The starting design was a nanobody directed at an anti-sigma factor antagonist from Phycisphaerales, possibly a single domain of that protein. Nothing was measured: the structures were predicted, and each effect came from comparing the modelled interfaces.

Target sequence: MQMQVIDRPDGLTQIKLIGSLDIGGTGEIDMKFQGAVTSAREHAIVDMTEVDFISSLGMRIFVESAKALKRTDHKLILVGCNANVKTALNHARLEQLMELVDSEEDAMAVLA

Starting nanobody: EVQLVESGGGLVQAGGSLRLSCVASGIDIGNILVAWYRQPPGNERDWVATILFGFILYADSVKGRFTVSRDNAKNTLYLQMNSLEPEDTATYYCWDQDYQIWGQGTLVTVSS

The predicted pose of the binder on its target:
């Protein structure tokens, strides 16, 4: 699991995740992800286009981040989840805590 | 082998209460995302509640009436159902996110 922080000029936090959010992969990025999302006090966009799987532990970091962002009236937006990841998040009903969108354009529309 | 087994269903009058159990084997219920679903007769499965570690979500239709709890020593998830209504009549299932398995279900019938 790899995590990249993407520089943006517009006061948004953007993160790209690559690989599997299984127990091991989530453990590799957990602290970095939460630090990046919570310290910025900005809306957060997570590029999920290269994420193939999400476990319960992977969902926990998104739930914790979404709750932290909500305290400062900010959103967590997941972009480009594949069918399996989206199905898992929908079955868990986590779309109630975060926005699931297909593209960055759709993410910007949510924030408008 | 991972299994989920629901129990505690039965016939109850409107306004009554039941407690359902979901006993897990082959996995630790405290470390996974588990959801309660229900399937009314002749209808599709509807989401009821999700538990992920200490985080709990409820469907609007059951919020305030149903409570999820966990007993880690028994590897068991509970659904306490109070103020039952006829529309709560359904087969109730627990579902595990990490193995994506369902239990066999337990029938709850609420008479008017």
């Amino acid at each position: 699991m790899q995590m990249q922080v993407i520089d943006r000029p517009d006061g948004l936090t953007q993160i790209k995740l690559i690989g599997s959010l299984d127990i091991g992969g989530t453990g590799e990025i957990d602290m970095k992800f939460q630090g990046a999302v919570t310290s910025a006090r900005e809306h957060a966009i997570v590029d999920m286009t290269e994420v193939d799987f999400i476990s319960s532990l992977g969902m926990r970091i998104f739930v914790e981040s979404a709750k932290a962002l909500k305290r400062t009236d900010h959103k967590l937006i997941l972009v480009g989840c594949n069918a399996n990841v989206k199905t898992a998040l929908n079955h868990a009903r986590l779309e109630q805590l975060m926005e699931l969108v297909d593209s960055e354009e759709d993410a910007m529309a949510v924030l408008a | 082998e991972v299994q989920l087994v629901e129990s505690g269903g039965g016939l109850v009058q409107a306004g009554g209460s039941l407690r359902l159990s979901c006993v897990a084997s082959g996995i630790d219920i405290g470390n996974i995302l588990v959801a309660w679903y229900r399937q009314p007769p002749g209808n599709e499965r509807d989401w009821v509640a999700t538990i992920l570690f200490g985080f709990i979500l409820y469907a609007d239709s059951v919020k305030g009436r149903f409570t999820v709890s966990r007993d880690n020593a028994k590897n068991t998830l509970y659904l306490q159902m109070n103020s039952l209504e006829p529309e709560d009549t359904a087969t109730y299932y627990c579902w595990d996110q990490d193995y994506q398995i369902w239990g066999q279900g337990t029938l709850v019938t609420v008479s008017s």

Residues are numbered sequentially along each chain, without an antibody numbering scheme. The binder lay across two helical stretches of the target. On one, its CDR2 residues Leu52, Phe53 and Phe55 covered the surface from Ser56 to Lys67, while CDR1 and CDR3 hydrogen-bonded to the target's Ser56. On the other, the binder's Tyr37 and Thr50 hydrogen-bonded to the backbone of His91 and Ala92, and its Trp47 rested against Arg93 and Gln96. This design was the first running best. Mutations below always refer to the binder.

## Mutant 1

Leu52→Arg, Phe53→Ile and Phe55→Ile replaced residues that together touched the target's Ser56, Met59, Arg60, Val63, Lys67 and Leu97. Once they were introduced, the predicted interaction weakened sharply. The binder could not be placed reliably, perhaps because a positive charge near Arg60 came with the loss of two aromatic rings.

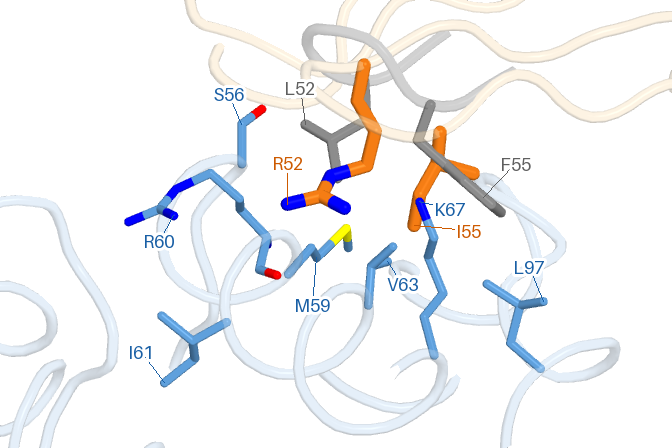
Leu52→Arg and Phe55→Ile are overlaid on the earlier pose near the target's Arg60, Val63 and Lys67, with old side chains gray, new ones orange and target residues blue. The close-ups each come from a single predicted structure, whose polar contacts are dashed; the text counts only contacts that most of the models share.

## Mutant 2

Thr50→Val and Asp98→Thr altered hydrogen-bonding partners of the target's Ala92 and Ser56, while Leu57→Met changed a residue grazing Ala92 through Leu97. In this mutant, predicted binding was much weaker than in the running best. The pose was uncertain. Valine resembles threonine but lacks its hydroxyl, so a lost hydrogen bond may have contributed.

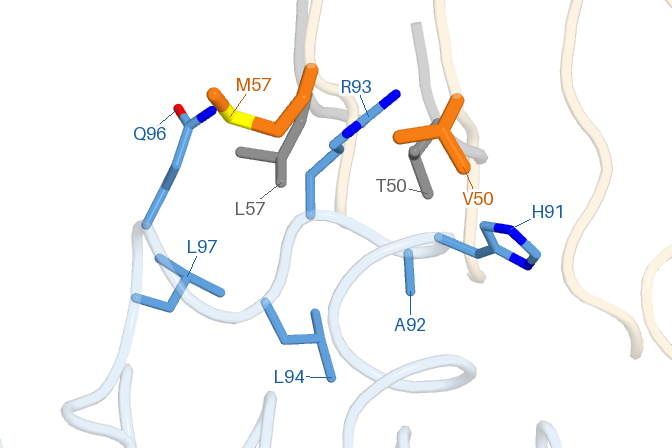
Leu57→Met and Thr50→Val are shown with the target's Ala92, Arg93 and Leu97.

## Mutant 3

Ile32→Tyr, Leu33→Lys and Trp95→His changed residues that respectively brushed the target's Ser56, contacted Ser56 and Ala92, and leaned on His91. Afterward, the expected affinity was far lower. No trustworthy arrangement emerged, and the nonpolar surface near Ala92 probably suited lysine poorly.

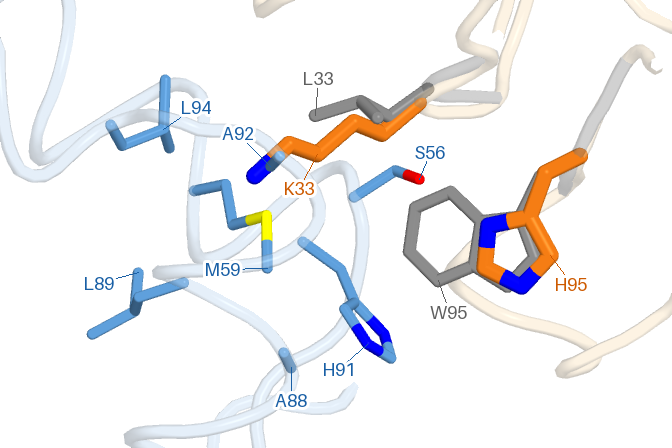
Leu33→Lys and Trp95→His are overlaid on the earlier pose near the target's Met59, His91 and Ala92.

## Mutant 4

Ile32→Tyr and Leu57→Tyr enlarged two marginal contacts. Gln97→His replaced a residue that touched the target's Met59 and hydrogen-bonded to the backbone of Ile54 and Ser56. With these present, the binder's hold was predicted to loosen. Its position was unresolved, though three new rings may have crowded the interface.

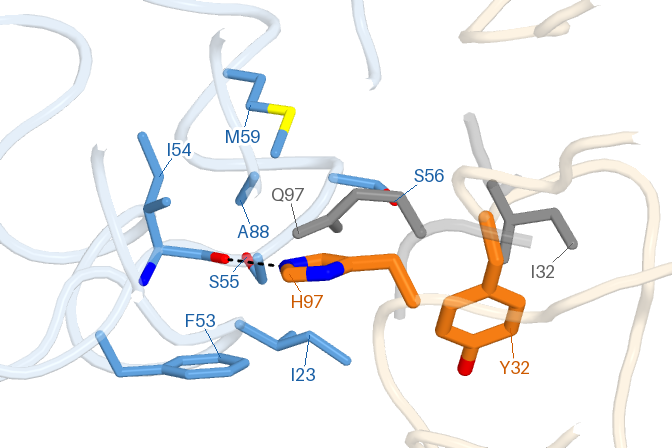
Gln97→His and Ile32→Tyr appear beside the target's Ile54, Ser56 and Met59.

## Mutant 5

Leu33→Gly removed a side chain lying against the target's Ala92, and Leu57→Phe enlarged one skimming Ala92 through Leu97. Swapping these in left a much weaker predicted binder, with no dependable pose. Glycine can still make a backbone hydrogen bond, but it may have left a gap and a floppier loop.

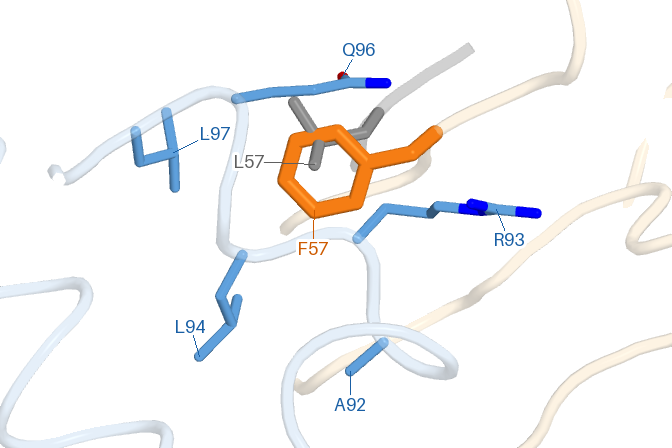
Leu57→Phe is shown near the target's Arg93, Gln96 and Leu97.

## Mutant 6

Phe53→His and Asp98→Asn changed partners of the target's Arg60 and Ser56, alongside the peripheral Leu57→Met. Once they were made, the modelled interaction weakened. The placement was doubtful. Asparagine keeps aspartate's shape without its charge, which could have softened the hydrogen bonding to Ser56.

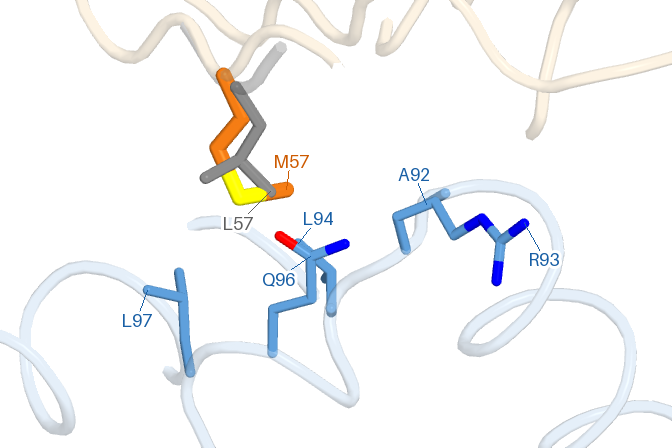
Leu57→Met appears with the target's Ala92, Leu94 and Leu97.

## Mutant 7

Leu33→Ala, Leu52→Asp and Asp98→Asn altered three neighbors of the target's Ser56, with the leucines also touching Ala92, Met59 and Arg60. This mutant's computed binding was far weaker than the running best's. No clear pose formed, and losing two leucines probably outweighed any attraction to Arg60.

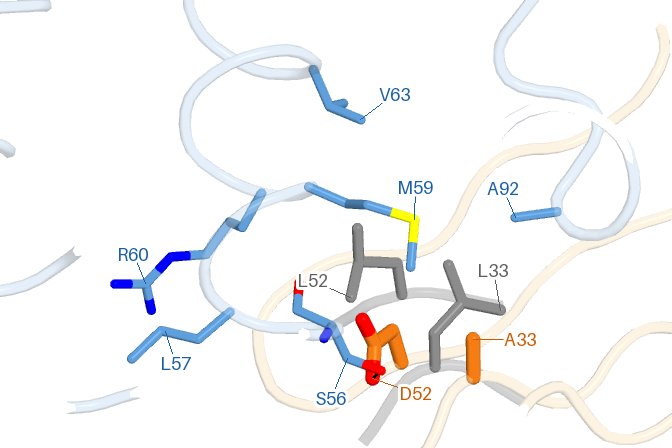
Leu52→Asp and Leu33→Ala are shown near the target's Met59, Arg60 and Ala92.

## Mutant 8

Leu33→Ile, Leu52→Phe and Trp95→Ile reshaped contacts with the target's Ala92, Met59, Arg60 and His91. After these mutations, predicted affinity was much lower, and the binder had no settled position. All three remained hydrophobic, suggesting that shape mattered as well.

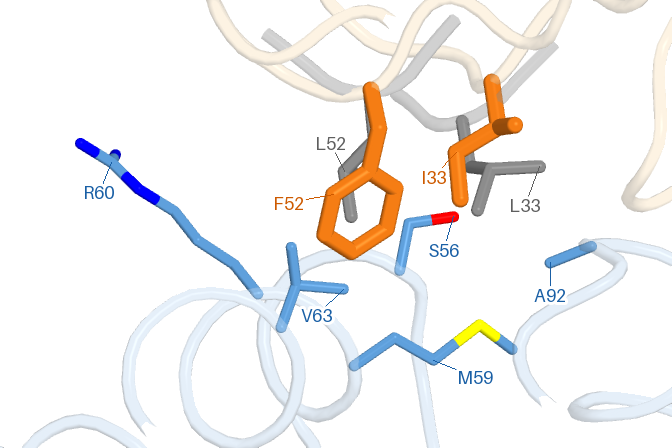
Leu52→Phe and Leu33→Ile appear beside the target's Met59, Arg60 and Ala92.

## Mutant 9

Leu33→Glu and Asp98→His changed two partners of the target's Ser56, and Phe55→Leu shrank the contact with Val63, Lys67 and Leu97. With these in place, the hold was expected to loosen greatly. The model found no convincing fit, possibly because glutamate brought a charge to a nonpolar spot.

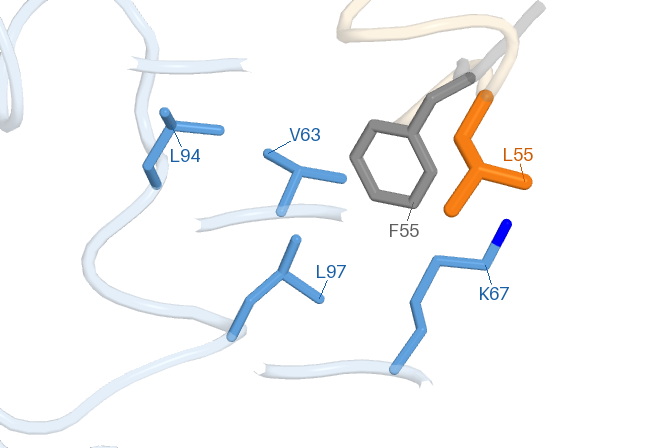
Phe55→Leu is overlaid on the earlier pose near the target's Val63, Lys67 and Leu97.

## Mutant 10

Asn31→Gly removed a faint contact with the target's Ser56, and Leu52→Trp enlarged the residue against Ser56, Met59 and Arg60. The swap left a far poorer predicted binder. Its orientation was uncertain, and tryptophan may have been too bulky against the helix.

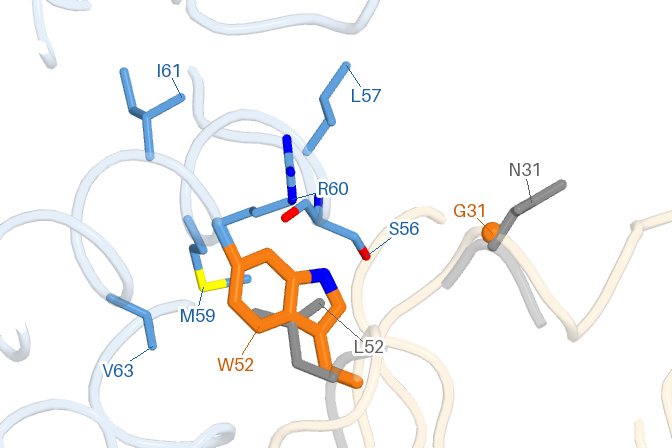
Leu52→Trp and Asn31→Gly are shown with the target's Ser56, Met59 and Arg60.

## Mutant 11

Phe53→Leu and Asp98→Ser changed partners of the target's Arg60 and Ser56, while Leu57→Ile altered a glancing contact around Arg93. Once these were introduced, the computed interaction weakened greatly. No reliable pose remained, perhaps because both the ring against Arg60 and the carboxylate at Ser56 were gone.

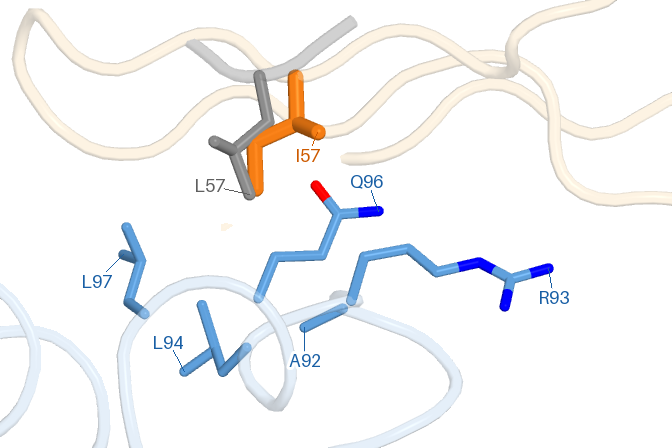
Leu57→Ile appears near the target's Arg93, Leu94 and Gln96.

## Mutant 12

Val34→Met changed a residue with no steady target contact. Gln97→Ala shortened one that touched the target's Met59 and hydrogen-bonded to the backbone of Ile54 and Ser56. In this mutant, predicted binding was much stronger than in the running best, and both mutations were carried forward.

Ala97 lost those hydrogen bonds but still touched Met59, while Met34 made no steady contact. The binder's Trp95 gained contact with Ala92 and its Asp98 with Ser55, although Leu52 left Ser56. A smaller residue may have let CDR3 settle closer, or methionine may have helped from within the fold. The two effects could not be separated.

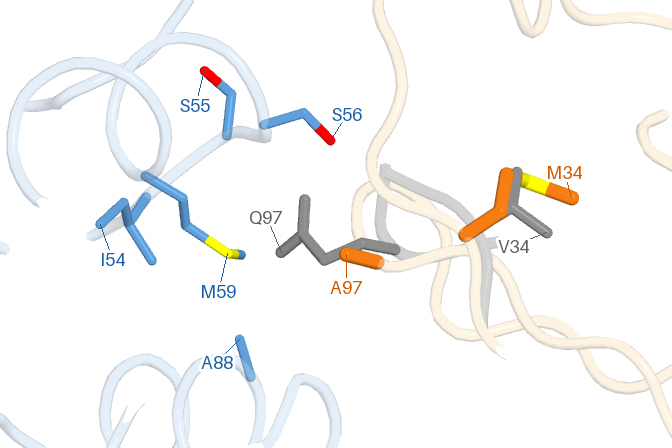
Gln97→Ala and Val34→Met are shown with the target's Ile54, Ser56 and Met59.

## Mutant 13

Leu33→Phe, Phe55→Trp and Asp98→Glu enlarged residues that respectively touched the target's Ser56 and Ala92, the Val63, Lys67 and Leu97 patch, and Ser55 and Ser56. Afterward, the expected affinity was far lower.

Phe33 reached Met59, Val63 and Leu94 as well, and Glu98 kept the hydrogen bonds to Ser56. Trp55, however, retained only Val63. The extra bulk may have displaced CDR2, so added contacts in one place did not ensure a better fit overall.

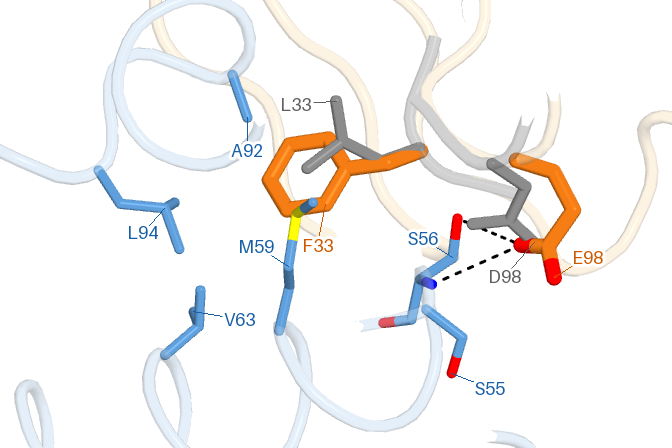
Leu33→Phe and Asp98→Glu appear beside the target's Ser56, Met59 and Ala92.

## Mutant 14

Gly30→Ser and Gly54→Ser changed residues without steady target contacts, and Ile32→His changed one that brushed the target's Ser56. With these present, the hold was predicted to tighten, and this became the running best.

The new residues touched the target no more than the old ones had. Elsewhere, the binder's Leu52 regained Ser56, Trp95 reached Ala88, and Gln100 hydrogen-bonded to the backbone of Asn84, while Ala97 drew back from Met59. The serines may have steadied the loops, but the contacts did not single out a cause.

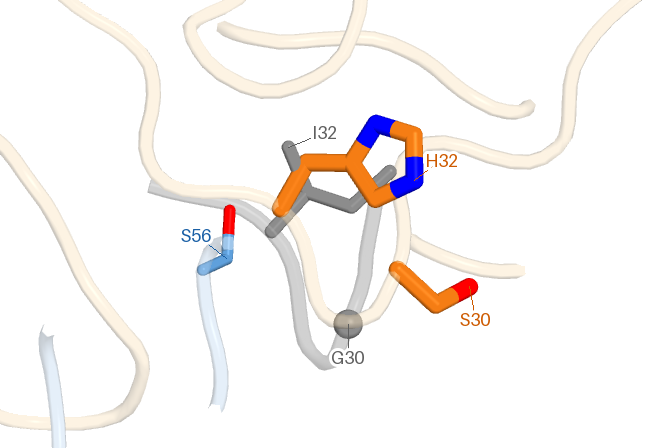
Ile32→His and Gly30→Ser are shown near the target's Ser56.

## Mutant 15

Leu52→Pro, Phe55→Ile and Asp98→Lys replaced residues touching the target's Ser56 and Arg60, the Val63 patch, and Ser55 and Ser56. Swapping them in gave a much weaker predicted binder that could not be positioned with confidence. Proline may have distorted CDR2, and lysine's side chain cannot accept hydrogen bonds as aspartate's does.

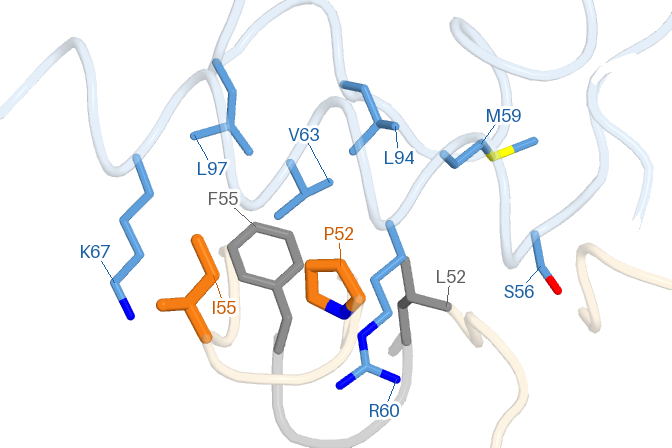
Phe55→Ile and Leu52→Pro appear with the target's Arg60, Val63 and Leu97.

## Mutant 16

Phe53→Lys replaced a ring against the target's Leu57 and Arg60, and Asp98→Tyr replaced the partner of Ser55 and Ser56. Once both were made, the modelled interaction weakened sharply. The pose was unreliable, plausibly because lysine repelled Arg60 and tyrosine crowded the serines.

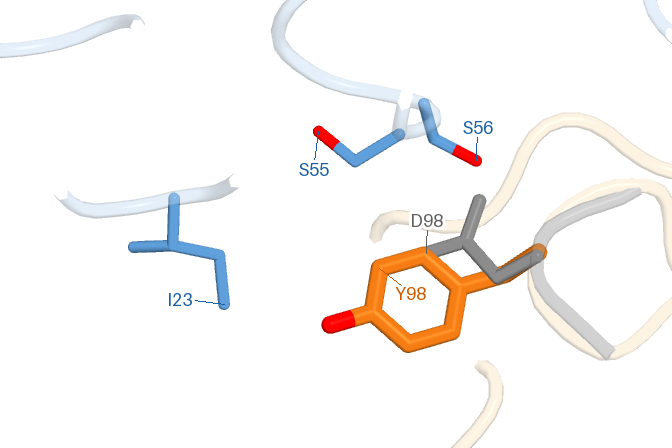
Asp98→Tyr is overlaid on the earlier pose near the target's Ile23, Ser55 and Ser56.

## Mutant 17

Leu52→Ile, Phe53→Asp and Gln100→Glu changed residues contacting the target's Ser56, Leu57, Arg60 and Asn84. Here, computed binding was far weaker than in the running best.

Ile52 touched Arg60 and Val63. Asp53 formed a salt bridge with Arg60 but sat near the target's like-charged Glu64, and Glu100 lost the bond to Asn84. The binder's Trp95 also left Ala88 and Ala92, and its Asp98 left Ser55. One salt bridge apparently could not offset the repulsion and lost contacts.

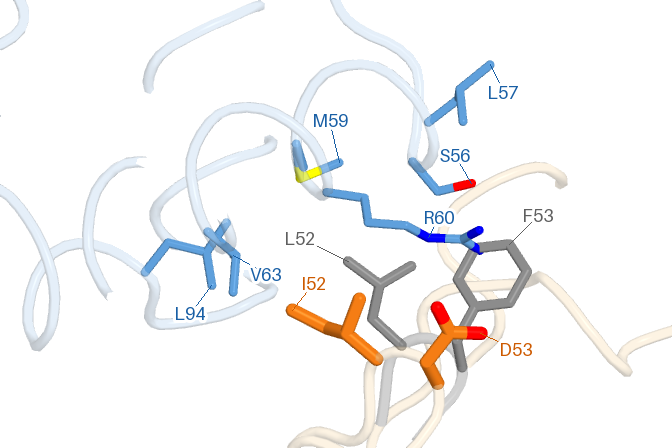
Leu52→Ile and Phe53→Asp are shown beside the target's Leu57, Arg60 and Val63.

## Mutant 18

Ala35→Pro and Ala97→Phe changed residues grazing the target's His91, Ser56 and Met59, while Asp98→Tyr replaced the partner of Ser55 and Ser56. After these mutations, predicted affinity was much lower. No firm placement emerged. Two adjacent rings may have overfilled the space, and proline could have disturbed the fold.

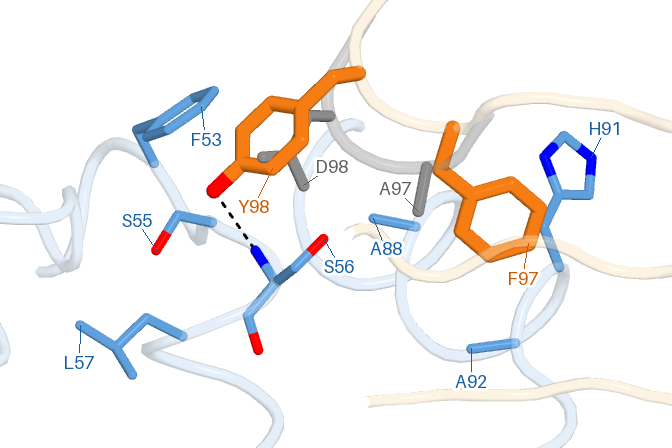
Asp98→Tyr and Ala97→Phe appear near the target's Ser55, Ser56 and Ala88.

## The final design

Mutant 14 was the best overall, carrying Gly30→Ser, Ile32→His, Val34→Met, Gly54→Ser and Gln97→Ala. Its interface was modelled with confidence, and its predicted binding was far stronger than the starting design's.

Final sequence: EVQLVESGGGLVQAGGSLRLSCVASGIDISNHLMAWYRQPPGNERDWVATILFSFILYADSVKGRFTVSRDNAKNTLYLQMNSLEPEDTATYYCWDADYQIWGQGTLVTVSS

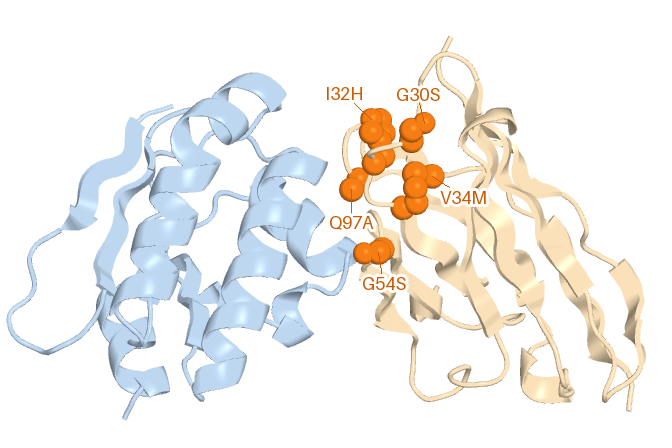
The whole final complex is shown with the target pale blue, the binder pale orange and the side chains that differ from the start as orange spheres.

The predictions favored keeping the main contacts and adjusting the residues around them. On the binder, that meant medium-sized leucines at 33 and 52 against the target's Met59, Ala92, Ser56 and Arg60, with flat phenylalanines at 53 and 55 covering its Leu57, Arg60, Val63, Lys67 and Leu97. It also meant a short, acidic Asp98 hydrogen-bonding to the target's Ser56 and a broad Trp95 over Ala88, His91 and Ala92. The binder's Tyr37, Thr50 and Gln100 supplied hydrogen bonds to the target's backbone, and its Trp47 covered Arg93 and Gln96, although Tyr37 and Trp47 were never varied.

A small residue at binder position 97 accompanied the largest predicted gain. The predictions disfavored rings there, charges in place of the hydrophobic contacts, extra bulk at 33, 52 or 55, and every replacement tried for Asp98. Because mutations always came in groups, these preferences remain inferences about the individual positions.